Interviewer: What is the target?

Designer: A phage tail assembly protein from Rhizobium sp. Root149, possibly just one domain of it. The binder is an antibody Fv, with a heavy chain (HC) and a light chain (LC).

Interviewer: Here is the target sequence: MMMVTVTLKKPVEHDGGKLTELHFNREAEVGDMILASRFSTNEEKTAVMLAALSDTPLPLFKKIKLPDFNRILDQTKHLLSDLEGNE

And the starting antibody: VH: EVQLVESGGGLVQPGGSLRLSCAASGFTFSSYYMHWVRQAPGKGLEWVASINLGEDSTSYADSVKGRFTISADTSKNTAYLQMNSLRAEDTAVYYCARGGDRFTDVLSPDLYFAYWGQGTLVTVSS VL: DIQMTQSPSSLSASVGDRVTITCRASQSINFSLAWYQQKPGKAPKLLIYSALFLQSGVPSRFSGSRSGTDFTLTISSLQPEDFATYYCQQGRRSTKKWTFGQGTKVEIK

Modelled complex:
């Protein structure tokens, strides 16, 4: 199953809107990896790739609380493995 | 500072061809999307074409697909729009635009037009 | 294709007024919406990207909001330099067709 929806237990609040859930409904492309490669740490690269795969602005993604982020990682590890697995 | 200067507009007959240039400065050209957006007299904005030099990919509006070609010469920091088989409805001011800065482009899945040139007028009439 | 319905098509306001312009997407675009200002004879200027975020150099009286497929540009206290035409634009990268709303002209009352 390629489609994953993760509902945040603690929505990210921002003036004028909030992020309540993320939809991972596309395959990763080489372009996503190229975007992520501009960052130095593995944590940043992972966050950038997950933000891109869910069409989420990175400033909002960065405000996701760590327990919610860990749930995202757990539920999306197969999408990232496919991106990294060809190495 | 970021600067985009369009040139190559003018009067052309239906069925004719014209090549627009967008000379860019103030940034590393190869790291960005470059875009063409047009505006017919008295009308709204219409996206025309985009090129992502980092991914070597292009996209076109349906209204111009097959007739227009976006390209770039990174050694000259210049984007181009080759317009063939021109029609009266192609009459517009053509703007070139650059995507957001490296930080926001890399971090946002969105395509938006952060910097714009002054525009060049293309008139297609008999 | 994604249609952007912008309203109103024009409005009249006085300096100091709070101005609200709305844009509705025909289907979900998540946060992928930008707002632009255009003055006569000039190129558009980016105000808001990703629905909520102020572009560098844009005054803080401008703000964006999102509720589902409804997006709003707000000018909290209209200034003389804010009389212009405003456009929304959906910029979802996966669509590869980036459409603008028809524009809203903000005129002096």

Where is the site?

Designer: It spans helical residues such as L35, R38 and L58, strand residues such as H14 and L19, and a loop running through D55, T56 and P57. Numbering is sequential along each chain, and residues without an HC or LC label are the target's. All structures and binding effects here are predicted from modelled interfaces, not measured.

Interviewer: What does HC R102Y do?

Designer: Computed binding goes up, and this candidate becomes the parent sequence. The arginine in CDR-H3 has no steady contact, whereas the tyrosine packs against L35 and R38. A neutral ring probably suits that patch because it can cover both the leucine and the arginine's long stem without bringing another positive charge.

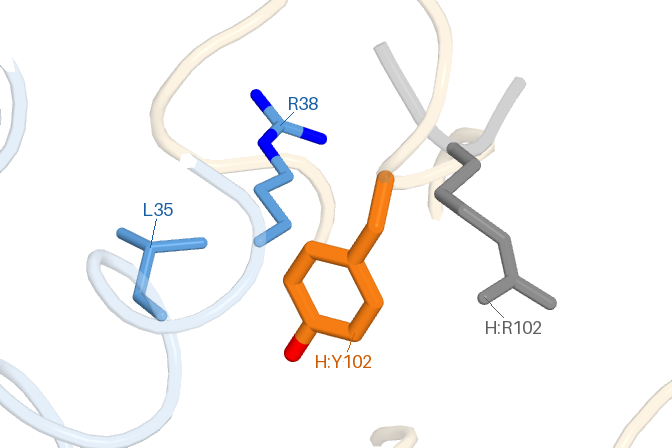
HC R102Y beside target L35 and R38, with the old side chain gray, the new one orange and target residues blue. The close-ups each come from a single predicted structure, whose polar contacts are dashed; only those that persist from model to model count as bonds in the text.

Interviewer: And LC F31M + LC S50N?

Designer: The calculation strongly disfavors the pair, so the parent sequence stays. LC F31 in CDR-L1 lies against L19, P57 and L60, and LC S50 in CDR-L2 also touches P57. The candidate has no reliable pose. Losing a rigid ring on that greasy patch could be responsible, as could crowding P57 with asparagine.

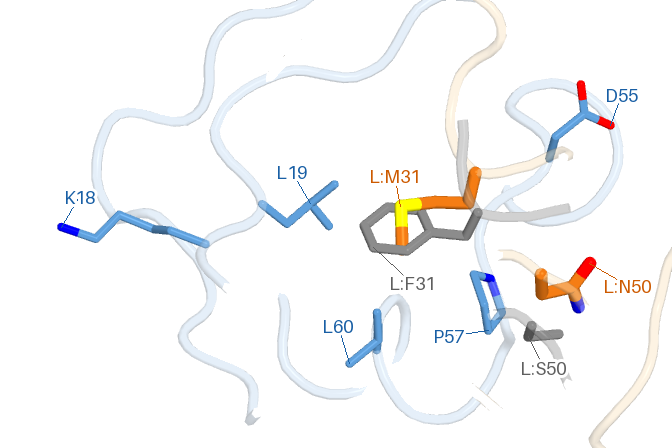
LC F31M + LC S50N, with target K18, L19, D55, P57 and L60.

Interviewer: What about LC F53N?

Designer: It is expected to reduce affinity sharply and is dropped. This CDR-L2 phenylalanine covers H14, P57, P59 and L60, and with asparagine the complex cannot be modelled confidently. A small polar amide is presumably a poor substitute for a ring resting on prolines and leucine.

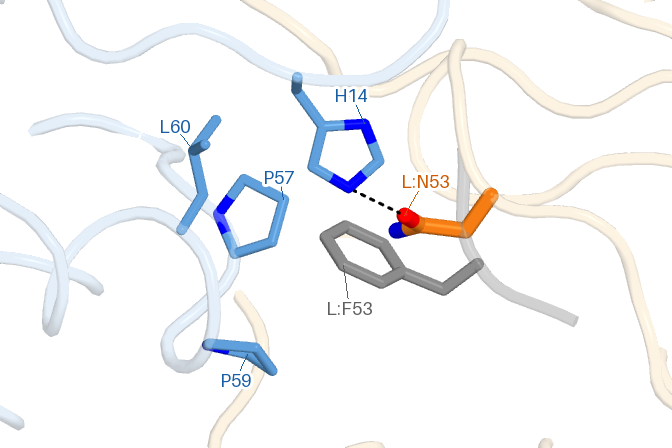
LC F53N, with target H14, P57, P59 and L60.

Interviewer: How does HC L107M + LC N30D fare?

Designer: It is favored by the calculation and becomes the parent sequence. In CDR-H3, the leucine packs against L35, V48 and L58, while the more flexible methionine reaches A51, P57 and L58. In CDR-L1, LC N30 hydrogen-bonds to the backbone of S54 and D55, while the aspartate bonds to H23 instead, despite sitting near the like charge of D55. Elsewhere, LC R93 gains contact with R26 and LC L52 leaves G17. The gain cannot be assigned to either substitution alone.

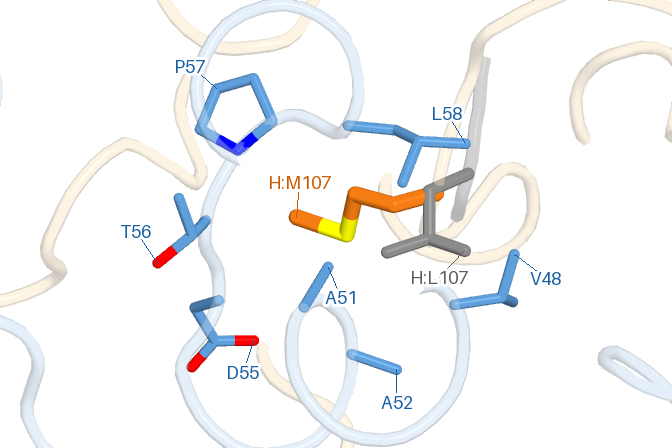
HC L107M, with target V48, A51, A52 and D55 through L58.

Interviewer: What happens with HC M107L + HC D110G?

Designer: Computed binding goes down, and the parent sequence is retained. The restored leucine touches P59 in place of the methionine's A51, P57 and L58. HC 110 has no steady contact as either residue, though glycine could loosen CDR-H3. New contacts, from HC E55 to the G31 backbone and from HC P109 to D55 and T56, apparently do not compensate.

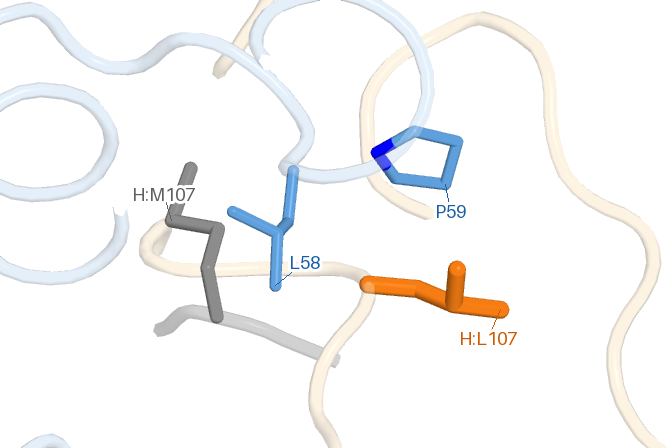
HC M107L, with target L58 and P59 and the old binder laid onto the new pose.

Interviewer: And HC F103Y + HC D110G + LC R92Y + LC R93S?

Designer: This combination is expected to enhance affinity, and it takes over as the parent sequence. In CDR-L3, LC R92 gives up a salt bridge with D55, but the tyrosine packs against D55 and N25 and hydrogen-bonds to N25. LC R93 sits against the similarly charged R26, whereas serine hydrogen-bonds to both R26 and D55, reaching D55 through its backbone too.

Nearby, LC S32 gains a hydrogen bond to D55, and LC F31 forms a backbone-to-backbone bond with it. In the heavy chain, HC Y103 grazes R38 where phenylalanine had no steady contact, and HC G110 stays clear. HC E55 bonds to the G31 backbone, and HC M107 leaves A51 and L58. The network around D55 is a plausible source of the gain, though no substitution is isolated.

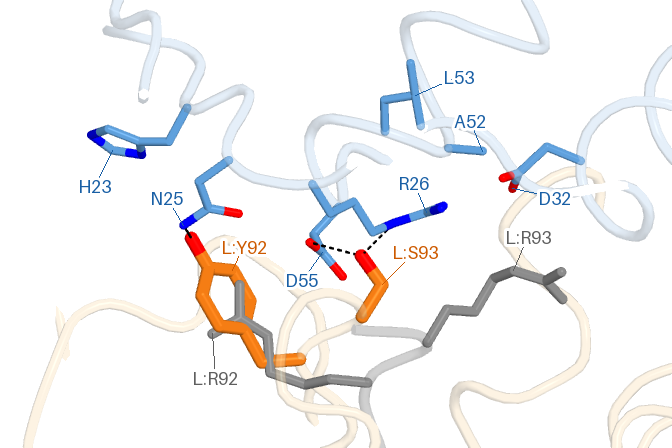
LC R92Y + LC R93S, with target residues including N25, R26 and D55.

Interviewer: What does HC Y102R + LC S93R give?

Designer: A steep fall in computed binding, so neither is kept. HC R102 loses the tyrosine's packing on L35 and R38. LC R93 forms salt bridges with E29 and D32, but gives up the serine's hydrogen bonds and returns a positive charge to the vicinity of R26. HC M107 also comes away from D55, T56 and P57. The new salt bridges seem unable to pay for those losses.

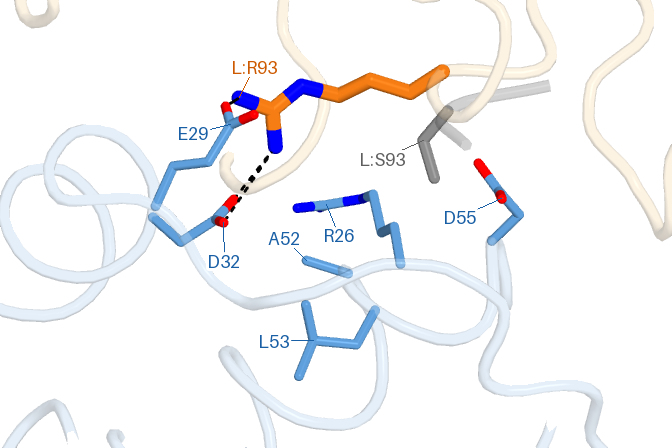
LC S93R, with target residues including R26, E29, D32 and D55.

Interviewer: How about HC Y102I + HC V106T?

Designer: Predicted affinity is essentially unchanged, and the parent sequence stands. Isoleucine keeps the contact with L35 but not R38. HC V106 packs against F39 and L58, while the more polar threonine only brushes L58. The contacts do not explain why this costs so little, but they suggest some latitude in CDR-H3.

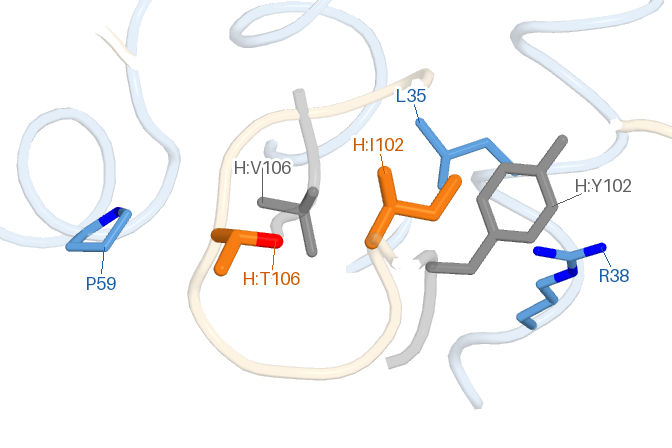
HC Y102I + HC V106T, with target L35, R38 and P59 and the old binder laid onto the new pose.

Interviewer: And LC S32N + LC Y92F?

Designer: That candidate is heavily disfavored by the calculation and set aside. LC N32 still touches D55 but lacks the serine's hydrogen bond. LC F92, with no hydroxyl, loses N25 and hardly meets D55. The backbone bond between LC F31 and D55 disappears as well. Either substitution could be unsettling this polar network.

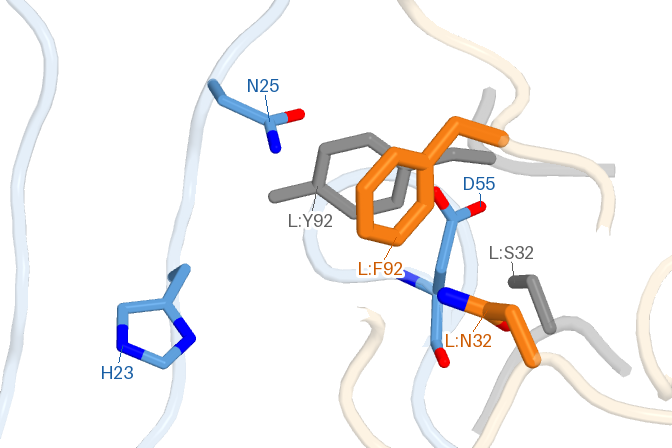
LC S32N + LC Y92F, with target H23, N25 and D55.

Interviewer: What does HC M107L do by itself?

Designer: Computed binding stays about level, and methionine remains in the parent sequence. It packs along D55, T56 and P57, whereas leucine makes only glancing contact with L35 and P57. HC V106 also loses F39, and LC Y92 its packing on N25. So methionine has no clear advantage in this background, which cautions against blaming leucine alone for the earlier drop with HC D110G.

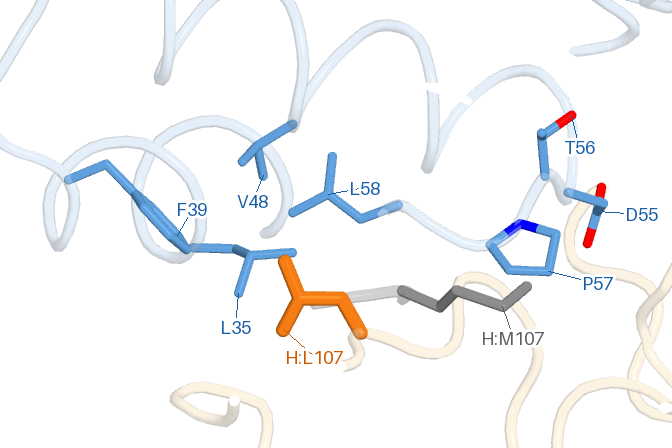
HC M107L, with target L35, F39, V48 and D55 through L58.

Interviewer: What about HC G54F + HC M107Y + LC F31V + LC Y92G?

Designer: These are expected to reduce affinity greatly, and none is carried forward. In the parent sequence, HC G54 in CDR-H2 just reaches I34, HC M107 lines the D55 loop, LC F31 covers L19, P57 and L60, and LC Y92 engages N25 and D55. No dependable pose emerges for the candidate. Added heavy-chain bulk may clash, and the lost light-chain rings may leave gaps, but these effects cannot be separated.

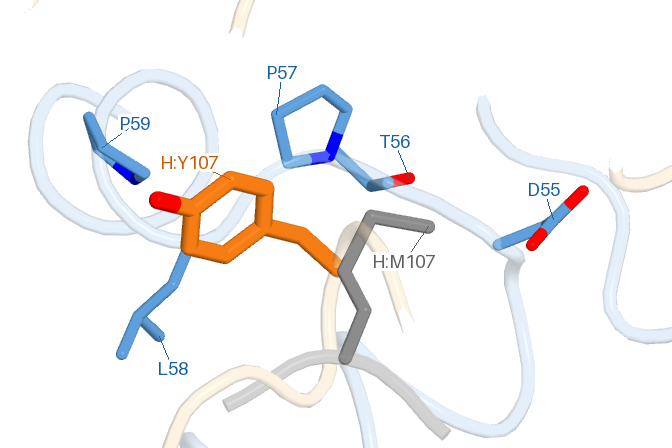
HC M107Y, with target D55 through P59.

Interviewer: And HC Y102G + HC Y103R?

Designer: The calculation disfavors it, leaving the parent sequence in place. Glycine only skims L35, R38 and F39, where tyrosine packs against L35 and R38. HC R103 engages R38 more than its predecessor does, with packing and a hydrogen bond to the backbone. The wider interface shifts too: HC V106 bonds to the L58 backbone, HC P109 meets L35 and LC F31 meets H14, while LC L52 and LC S65 leave G16 and LC F53 leaves H14. The missing side chain at HC 102 may contribute to the drop.

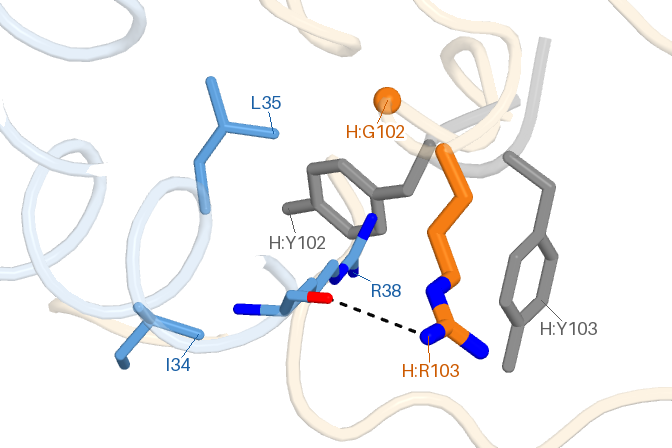
HC Y102G + HC Y103R, with target I34, L35 and R38.

Interviewer: How does LC S28I + LC F31N + LC L52I + LC F53R fare?

Designer: Computed binding goes down markedly, and the candidate is discarded. LC S28 only grazes H23 and LC L52 rests on H14 and G16, while the two phenylalanines cover the hydrophobic surface around P57. With the substitutions, the pose is uncertain. Making both rings polar is the likely cause, consistent with LC F53N, though the isoleucines could also matter.

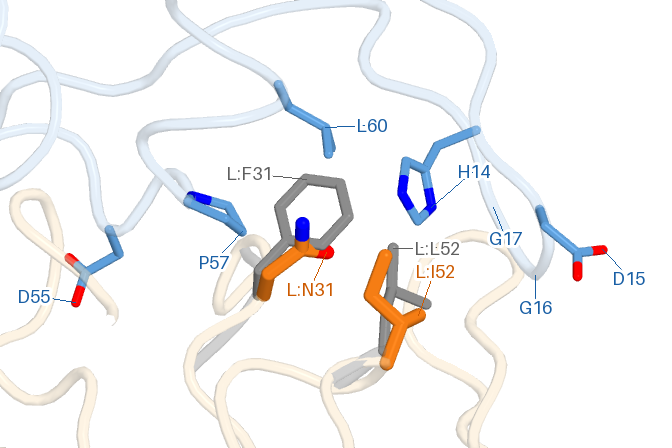
LC F31N + LC L52I, with target H14 through G17, D55, P57 and L60 and the candidate laid onto the parent sequence's pose.

Interviewer: What about LC S93D?

Designer: It is strongly disfavored by the calculation, so serine stays. The serine hydrogen-bonds to R26 and D55, while the aspartate yields no trustworthy pose. It might seem a natural partner for R26, but D55 and E29 are nearby and could repel it. With oppositely charged neighbors, this spot appears to suit a small neutral group that can both donate and accept hydrogen bonds.

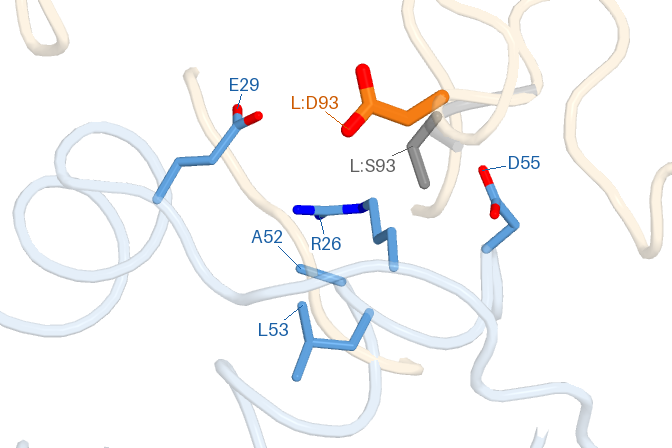
LC S93D, with target R26, E29, A52, L53 and D55 and the candidate laid onto the parent sequence's pose.

Interviewer: And LC S32N alone?

Designer: It is expected to reduce affinity substantially and is not adopted. Like serine, the asparagine touches and hydrogen-bonds to D55. However, LC F31 loses its backbone bond to D55, LC Y92 its packing on D55, and LC D30 its packing on H23. The larger side chain probably displaces its neighbors. It could also account for the earlier loss with LC Y92F, leaving the value of that tyrosine's hydroxyl unresolved.

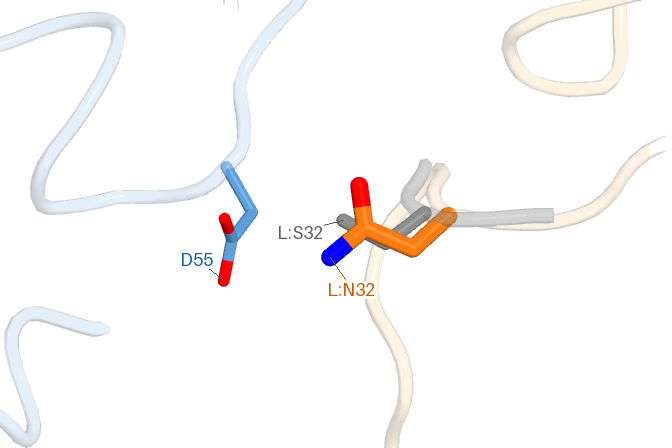
LC S32N, with target D55.

Interviewer: Which design comes out best overall?

Designer: The one carrying HC R102Y + HC F103Y + HC L107M + HC D110G + LC N30D + LC R92Y + LC R93S. Its modelled interface is confident, and its computed binding is far above the starting antibody's.

Its sequence is: VH: EVQLVESGGGLVQPGGSLRLSCAASGFTFSSYYMHWVRQAPGKGLEWVASINLGEDSTSYADSVKGRFTISADTSKNTAYLQMNSLRAEDTAVYYCARGGDYYTDVMSPGLYFAYWGQGTLVTVSS VL: DIQMTQSPSSLSASVGDRVTITCRASQSIDFSLAWYQQKPGKAPKLLIYSALFLQSGVPSRFSGSRSGTDFTLTISSLQPEDFATYYCQQGYSSTKKWTFGQGTKVEIK

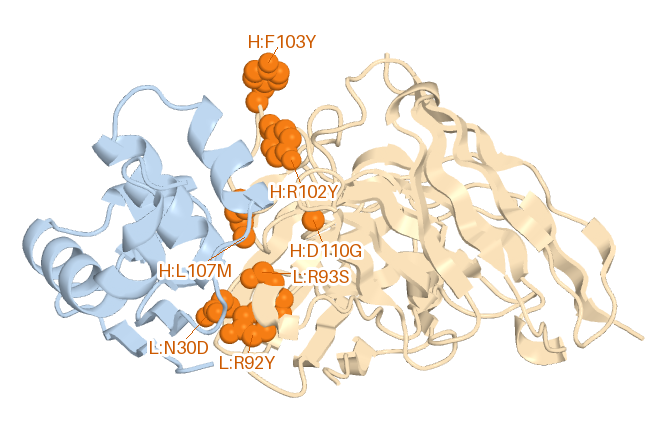
The final complex, with the target pale blue, the binder pale orange and side chains that differ from the start as orange spheres.

Interviewer: So what does this target want from a binder?

Designer: The predictions favor aromatic cover for the hydrophobic patch around P57, supplied by LC F53 and probably LC F31, although the latter is never changed alone. Around D55 and R26, they favor small neutral hydrogen-bonding residues, LC S32 and LC S93, with LC Y92 reaching N25. At L35 they favor a sizeable uncharged side chain on HC 102, tyrosine or possibly isoleucine, while HC 106 and HC 107 tolerate modest changes.

They argue against polar replacements for the light-chain phenylalanines, extra bulk at LC 32, and charge at LC 93, especially aspartate. Here, a new salt bridge or a retained hydrogen bond appears to count for little if the surrounding contacts come apart.